Mutating a minibinder against a bacterial tRNA methyltransferase

The target is a bacterial tRNA (cytidine(34)-2'-O)-methyltransferase.

Target sequence: MNIVLIEPQIPQNTGNIARICAATGSPLHLVGKLGFKTDDKHLKRAGLDYWQYLDISYYDNFGNFERQVSGTGHFYFITTRGNKVYAEVSFKADDYLIFGSETSGLPETLRSRPGDCYLRIPMIEEARSLNLANSVGIVLYEALRQGGFVNCQPFP

Starting binder sequence: SEAEEIKAKLKALKERFKEAGPDDEQTVHTFNKLIIEANMRIAYAAANGMDEEARELIVALIDANQDYYDMLEAEWREELRRRAGQ

Modelled complex:
Amino acid sequence: MNIVLIEPQIPQNTGNIARICAATGSPLHLVGKLGFKTDDKHLKRAGLDYWQYLDISYYDNFGNFERQVSGTGHFYFITTRGNKVYAEVSFKADDYLIFGSETSGLPETLRSRPGDCYLRIPMIEEARSLNLANSVGIVLYEALRQGGFVNCQPFP
Amino acid sequence: SEAEEIKAKLKALKERFKEAGPDDEQTVHTFNKLIIEANMRIAYAAANGMDEEARELIVALIDANQDYYDMLEAEWREELRRRAGQ
């Protein structure tokens, strides 16, 4: 599975997600203006021993990302306003799970594109945002379950 | 059961963060490992029709790590304030 974070703002969240991605063989894509530098010690520390196993890519904006990955897998945008529950879709190994920023969610231009798939996590209380790393974990592991956990490896 | 074991570990870890703080590397490492274990168990429970166990694990997971993530966000905002003050 491909994990895509659009404009992530908190390096510790991205670091925790990177560990999950490394542990599951899930490529990580960071898109747009980050809230931190890629050499920030808070990001590196959260990654710990797993940075050497991480498949991570950086993109200036969503247009550049979309052009580079065009035709490789389906896009699924995870948002509180999604019109399908995430578990209602059949994920393929090359699909993309796309998440917005901690502070603003999805950018305006990505919130309702015609022909795109928007998924929600139905067990989330709307009074407070679910943390980004929690959202990634829930949706990623459902997608991996559907594929039989083929690429998951035990943590040391 | 594995579910009860995971819930107990999440509860214990939540208390450890209050004592050691969000920067303790051993606590953070243990927490990251437990997040993976919990998510795998949730997926297993959901796949086998164990809906109440899945729900209870999700609640325990969010309860344990939402407070941790709130502390990280607060520290990051303070760090940004320090950097802007220079």

All structures and effects on binding described here are computed, and none has been measured.

Q: The starting binder is the reference, meaning the best design so far. Its Glu73 rests against target Ile10, and its Arg83 forms a salt bridge with target Asp40. What happens with Glu73 to Lys and Arg83 to Lys?

A: The pair is predicted to be deleterious. The candidate has no reliable modelled placement, so its contacts are unknown. Charge reversal at 73 or loss of arginine's broad guanidinium group could be responsible.

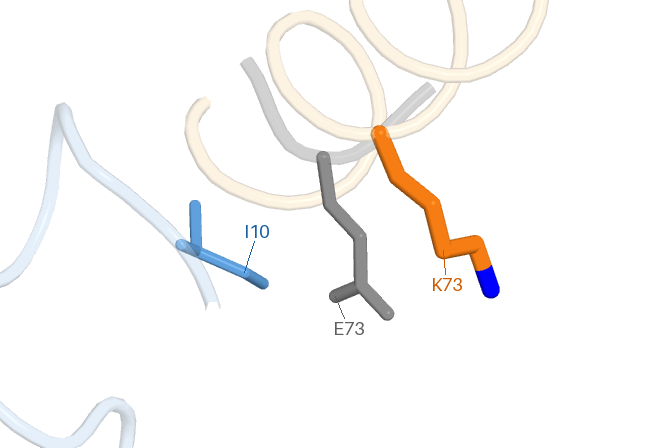
Glu73 to Lys beside target Ile10, with the old side chain gray, the new one orange and target residues blue. Each close-up shows one of several predicted models, with close polar atoms joined by dashes; some don't hold up in repeat predictions, and the text doesn't count them.

Q: Binder Lys33 only grazes target Arg19, Phe155 and Pro156, Asn39 lies against target Gly137 and Tyr141, and Ala47 meets target Arg145. How do Lys33 to Tyr, Asn39 to Ser and Ala47 to Gly fare?

A: They are predicted to destabilize the complex, and no dependable binding arrangement emerges. Serine and glycine offer less packing surface, and glycine may loosen the helix.

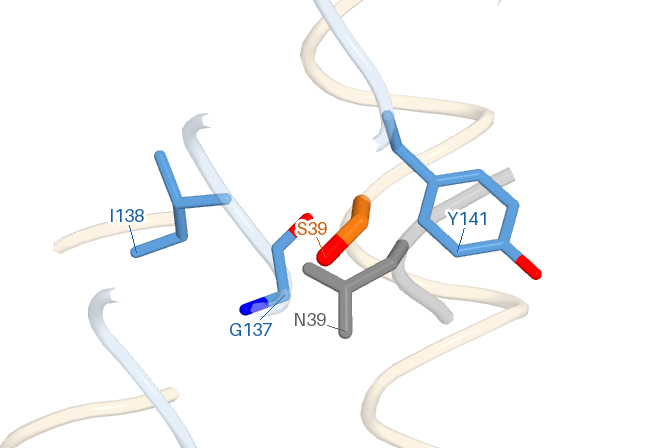
Asn39 to Ser with target Gly137, Ile138 and Tyr141.

Q: Binder Asp23, in a loop, forms a salt bridge with target Arg45, while His29 brushes target Arg19. What follows from Asp23 to Phe and His29 to Arg?

A: The combination is predicted to be neutral, so the reference stands. Phe23 lies against target Arg45, Arg29 pairs with target Asp49, and binder Met40 reaches target Phe155. The new salt bridge may simply offset the lost one.

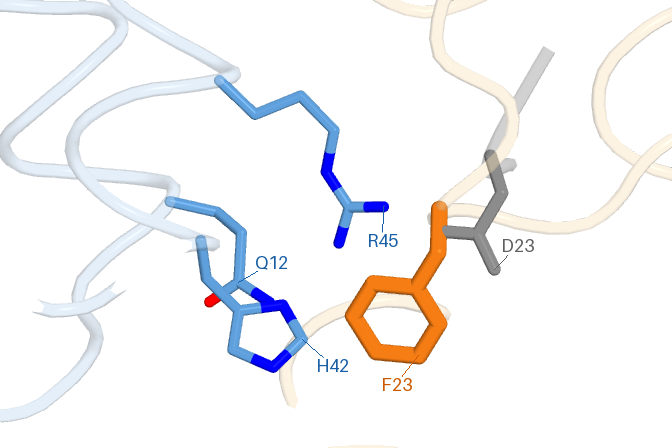
Asp23 to Phe with target Gln12, His42 and Arg45.

Q: Binder Ala47 touches target Arg145, and Gln66 hydrogen-bonds to the backbone of target Asn131. What about Ala47 to Val with Gln66 to Arg?

A: This candidate is predicted to bind more weakly, and its position on the target is uncertain. Either larger side chain might crowd the interface.

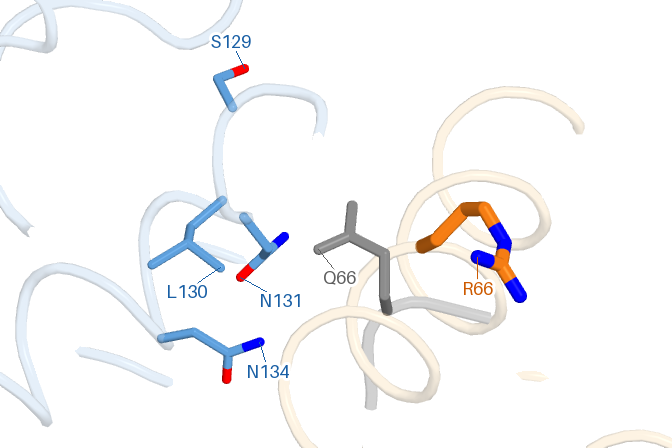
Gln66 to Arg with target Ser129, Leu130, Asn131 and Asn134.

Q: Binder Ile36 sits against target Tyr141, and Glu79 against target His42. What is the effect of Ile36 to Glu and Glu79 to Ala?

A: The predicted effect is deleterious, with no trustworthy pose. Burying a carboxylate against an aromatic ring is a plausible cost, though shortening residue 79 may also contribute.

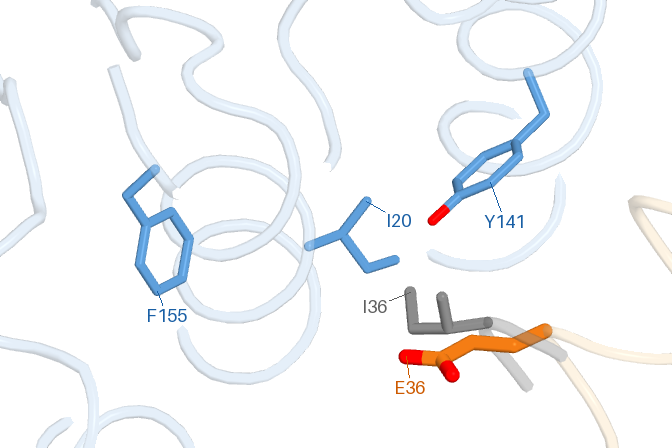
Ile36 to Glu with target Ile20, Tyr141 and Phe155.

Q: Binder Asn65 hydrogen-bonds to target Asn134, while Arg77 makes no lasting contact. How do Asn65 to Thr and Arg77 to Trp compare with the reference?

A: They are predicted to stabilize the complex, and this candidate becomes the reference. Thr65 keeps the hydrogen bond, Trp77 covers target Ile10 and Thr103, and binder Glu37 and Met40 reach target Phe155. Either a more compact hydrogen-bonding group or the added aromatic surface could account for the gain.

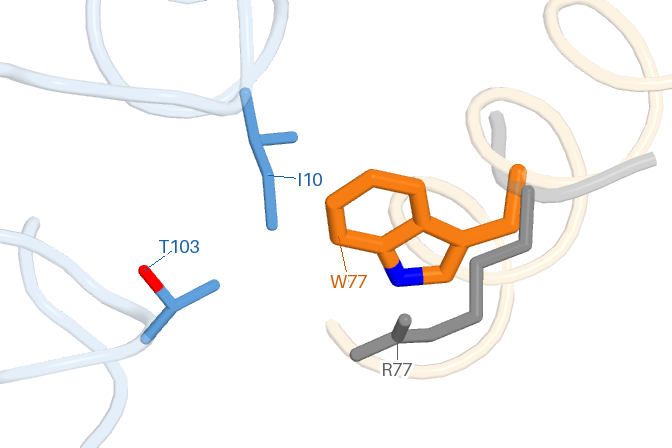
Arg77 to Trp with target Ile10 and Thr103.

Q: Binder Asn39 rests on target Tyr141, whereas Val28 and Tyr44 have no consistent partners. What do Val28 to Leu, Asn39 to Leu and Tyr44 to Leu do?

A: Together they are predicted to be beneficial, and all are carried forward. Leu28 meets target Leu48, Leu39 fits against target Gly137, Ile138 and Tyr141, and Leu44 reaches target Arg145 and Phe149. Contact with target Phe155 shifts from binder Glu37 and Met40 to Asn32 and Lys33. Broader nonpolar packing along the binder's second helix probably outweighs the loss of Gln66's hydrogen bond.

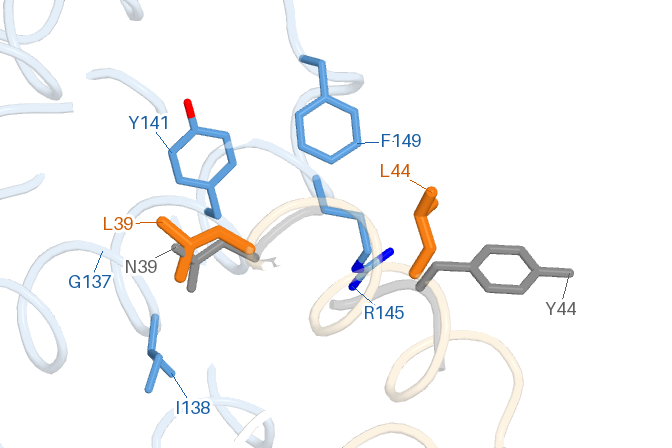
Asn39 to Leu and Tyr44 to Leu with target Gly137, Ile138, Tyr141, Arg145 and Phe149.

Q: Binder Asn32 hydrogen-bonds to target Arg19 and Tyr50 and lies against target Arg19 and Phe155. Binder Trp77 covers target Ile10 and Thr103. What comes of Asn32 to Ser and Trp77 to Arg?

A: The candidate is predicted to bind more tightly and takes over as the reference. Ser32 retains the bond to target Arg19, while the restored Arg77 makes no persistent contact. Binder Tyr68 and Tyr69 gain hydrogen bonds to target Asn16 and Asn134, respectively, and Glu73 loses one to target Asn131. The smaller serine may let the helices settle differently. Tryptophan at 77 appears dispensable here.

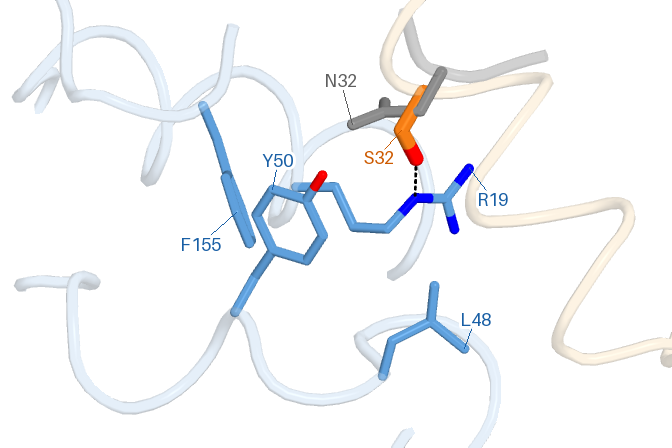
Asn32 to Ser with target Arg19, Leu48, Tyr50 and Phe155.

Q: Binder Leu39 fits against target Gly137, Ile138 and Tyr141. What does Leu39 to Val do alone?

A: It is predicted to be beneficial and joins the reference. Val39 touches the same residues, while binder His29 now reaches target Tyr50, Phe31 reaches target Asn16, and Ile35 reaches target Ile20. A shorter nonpolar side chain probably fills this spot while letting the rest of the helix approach more closely.

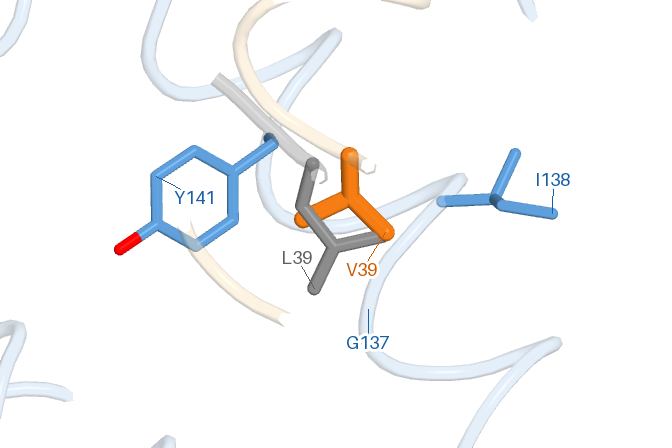
Leu39 to Val with target Gly137, Ile138 and Tyr141.

Q: Binder Trp76 hydrogen-bonds to the backbone of target Gln9 and nestles against target Ile10, Pro11, Phe36 and His42. Binder Gly85 has no regular partner. What about Trp76 to Phe with Gly85 to Arg?

A: The pair is predicted to destabilize the complex. Phe76 touches target Gln9, Ile10 and Thr103, giving up the hydrogen bond and the other packing, and Arg85 finds no partner. Binder Asp23, His29 and Tyr69 also lose contacts. The smaller ring, lacking tryptophan's NH, is the likelier cause.

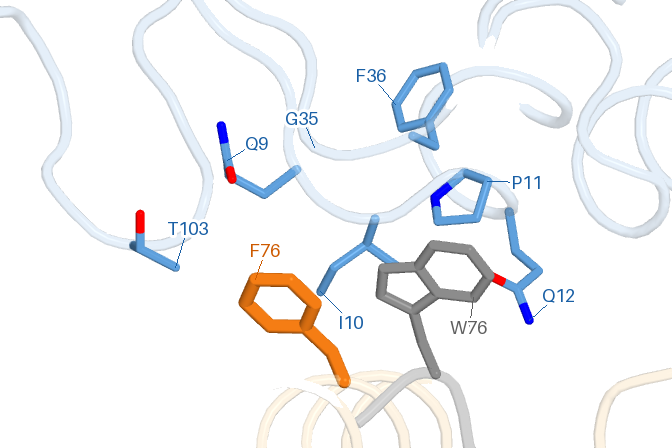
Trp76 to Phe with target Gln9, Ile10, Pro11, Phe36 and Thr103.

Q: Binder Phe31 lies against target Asn16, Val59 meets target Ile124, and Ile58 makes no sustained contact. How do Phe31 to Leu, Ile58 to Trp and Val59 to Ile fare?

A: They are predicted to be strongly deleterious. Trp58 reaches target Ile121, Pro122, Ile124 and Ile138, and Ile59 keeps the contact with Ile124, but Leu31 scarcely reaches target Asn16. Binder Ile35 loses target Ile20, and Glu79 and Arg83 lose target His42. The bulky tryptophan may gain its contacts by displacing the binder, though the mutations cannot be separated.

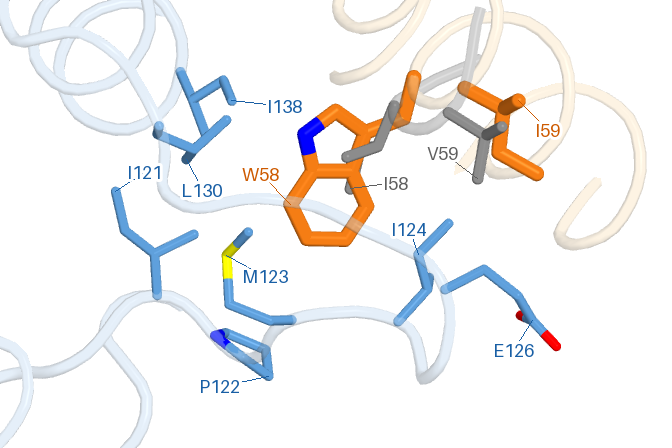
Ile58 to Trp and Val59 to Ile with target Ile121, Pro122, Ile124 and Ile138.

Q: Binder Glu25 rests on target Leu48, while Arg83 forms a salt bridge with target Asp40 and a hydrogen bond with target His42. What follows from Glu25 to Asn and Arg83 to Gly?

A: Much weaker binding is predicted, and the candidate cannot be placed with confidence. Glycine can make neither of arginine's interactions and may fray the helix end. The shorter Asn25 could add to the cost.

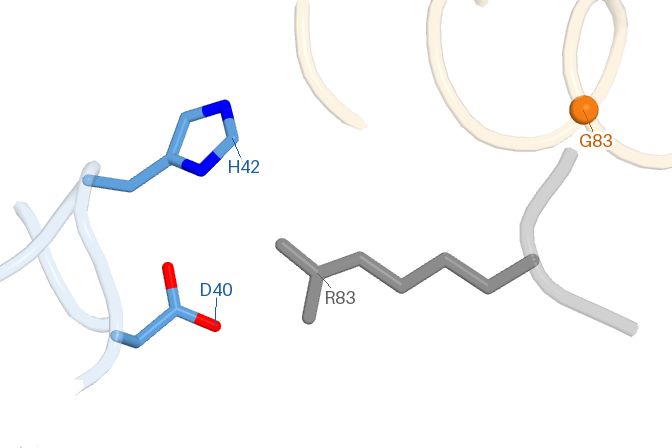
Arg83 to Gly with target Asp40 and His42, the candidate overlaid on the reference's pose.

Q: Binder Val59 touches target Ile124, and Leu72 touches target Gln12. What is the effect of Val59 to Ile and Leu72 to Glu?

A: The candidate is predicted to bind more weakly. Both contacts persist, and Glu72 adds a hydrogen bond to target Asn16. However, binder Tyr68 and Phe31 lose their hold on Asn16, and Ile35 leaves target Ile20. Glutamate may compete with existing partners while paying to shed water. Ile59, present in both candidates that share the Ile35 loss, is also a suspect.

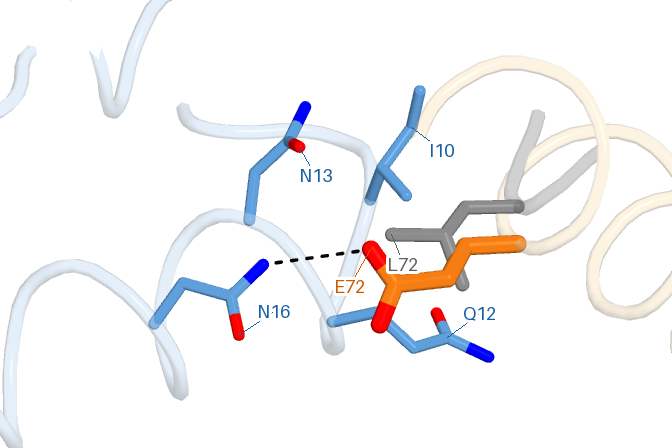
Leu72 to Glu with target Ile10, Gln12, Asn13 and Asn16.

Q: Binder Ala43 meets target Arg145, Leu44 meets target Arg145 and Phe149, and Ile58 has no stable target contact. What happens with Ala43 to Val, Leu44 to Met and Ile58 to Ala?

A: These mutations are predicted to destabilize the complex greatly. Val43 touches target Phe149 instead, and neither Met44 nor Ala58 engages the target. Farther away, binder Asp23, Glu25 and His29 lose target Arg45, Leu48 and Tyr50, respectively. Extra bulk at 43 may shift the whole helix, or trimming 58 may weaken the binder's own packing.

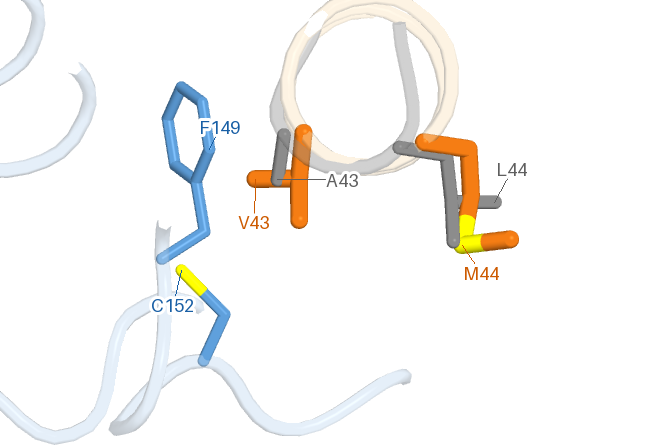
Ala43 to Val and Leu44 to Met with target Phe149 and Cys152, the reference binder overlaid on the new pose.

Q: Binder His29 lies against target Leu48 and Tyr50 and hydrogen-bonds to the latter. Binder Arg83 holds target Asp40 and His42. What about His29 to Thr and Arg83 to His?

A: The pair is predicted to be highly deleterious. Thr29 only skims target Leu48, and His83 makes no lasting contact. Binder Trp76 slides from target Pro11 and Phe36 toward Gln9 and Thr103, and Ile35 loses target Ile20. Both replacements seem too short for the old interactions, and histidine is usually uncharged.

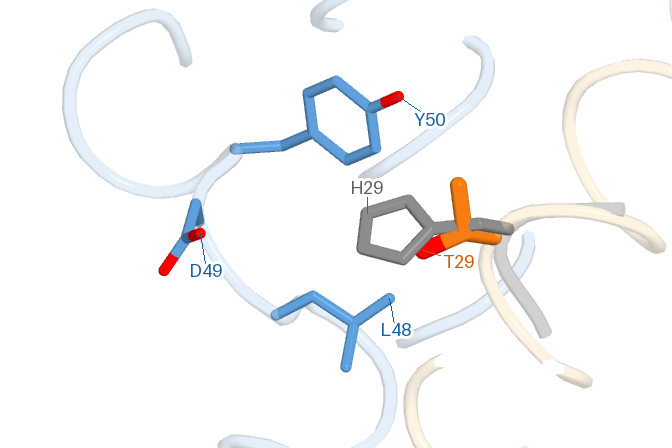
His29 to Thr with target Leu48, Asp49 and Tyr50.

Q: Binder Trp76 bonds to the target's Gln9 backbone amid Ile10, Pro11, Phe36 and His42. What does Trp76 to Phe do by itself?

A: It is predicted to weaken binding sharply. Phe76 again settles on target Gln9, Ile10 and Thr103 without the hydrogen bond. Binder Asp23 gains a bond to target His42, but Ile35, Ile36 and Tyr69 lose target Ile20, Phe155 and Ala133, respectively. Tryptophan's size and NH group probably position the wider interface. The contacts do not explain why the penalty is milder alongside Gly85 to Arg.

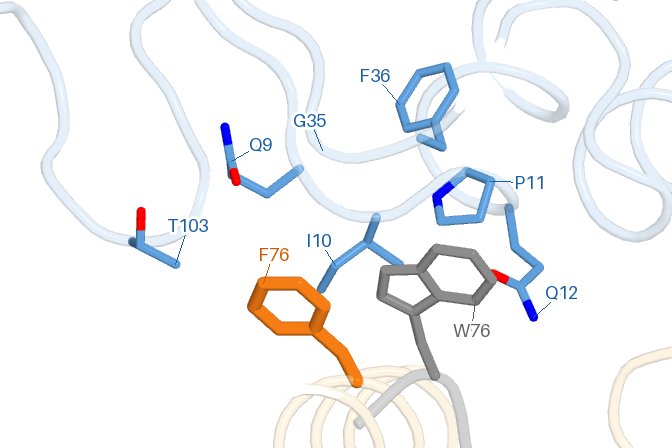
Trp76 to Phe with target Gln9, Ile10, Pro11, Phe36 and Thr103.

Q: Binder Gln66 now just grazes target Ser129, while Trp76 occupies its site by target Gln9 through Pro11. How does Gln66 to Leu fare with Trp76 to Phe?

A: The candidate is predicted to bind far more weakly and has no convincing pose. Losing the tryptophan could suffice to explain this, so leucine's own effect remains unknown.

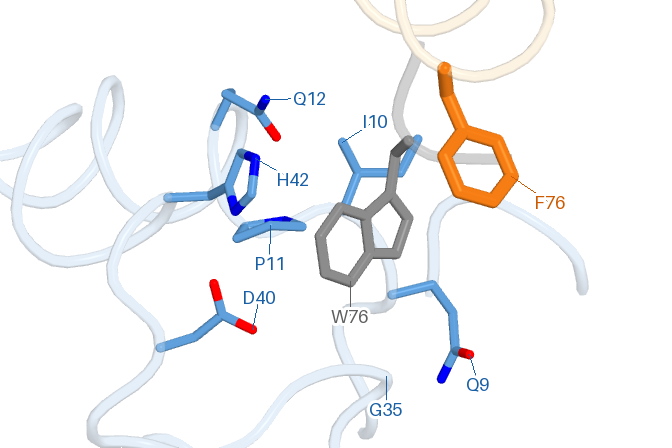
Trp76 to Phe with target Gln9, Ile10, Pro11, Asp40 and His42, the candidate overlaid on the reference's pose.

The best design is the reference established by Leu39 to Val. Relative to the start, it carries Val28 to Leu, Asn32 to Ser, Asn39 to Val, Tyr44 to Leu and Asn65 to Thr. It is predicted to bind much more tightly, with a confidently modelled interface.

Final binder sequence: SEAEEIKAKLKALKERFKEAGPDDEQTLHTFSKLIIEAVMRIALAAANGMDEEARELIVALIDATQDYYDMLEAEWREELRRRAGQ

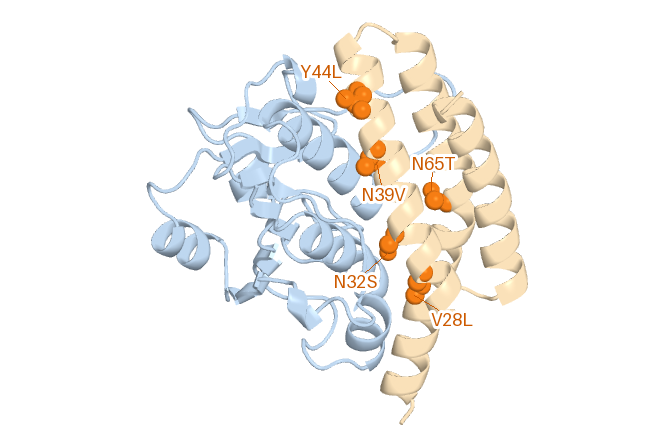
The whole final complex, with the target pale blue, the binder pale orange and side chains that differ from the start as orange spheres.

The predictions favor a closely fitting, largely nonpolar face on the binder's second helix. Valine is preferred to leucine at 39, against target Gly137, Ile138 and Tyr141. Around it, binder Ile35 meets target Ile20, Ile36 and Met40 meet target Tyr141, and Ala43, Leu44 and Ala47 meet target Arg145. Binder Leu28 and His29 cover target Leu48, while the small, polar Ser32 bonds to target Arg19.

On the third helix, they favor tryptophan at 76, for its broad ring and its bond to the target's Gln9 backbone. A long, positive Arg83 suits target Asp40 and His42. Hydroxyl groups on binder Thr65 and Tyr69 suit target Asn134, as Tyr68 suits target Asn16.

The clearest thing to avoid is phenylalanine at 76. More tentatively, since these mutations come in combinations, the predictions disfavor replacing Arg83, shortening His29, placing acidic residues at 36 or 72, enlarging Ala43, and changing Ala47 or Ile58. Added contacts seem to help only when the rest of the interface stays seated.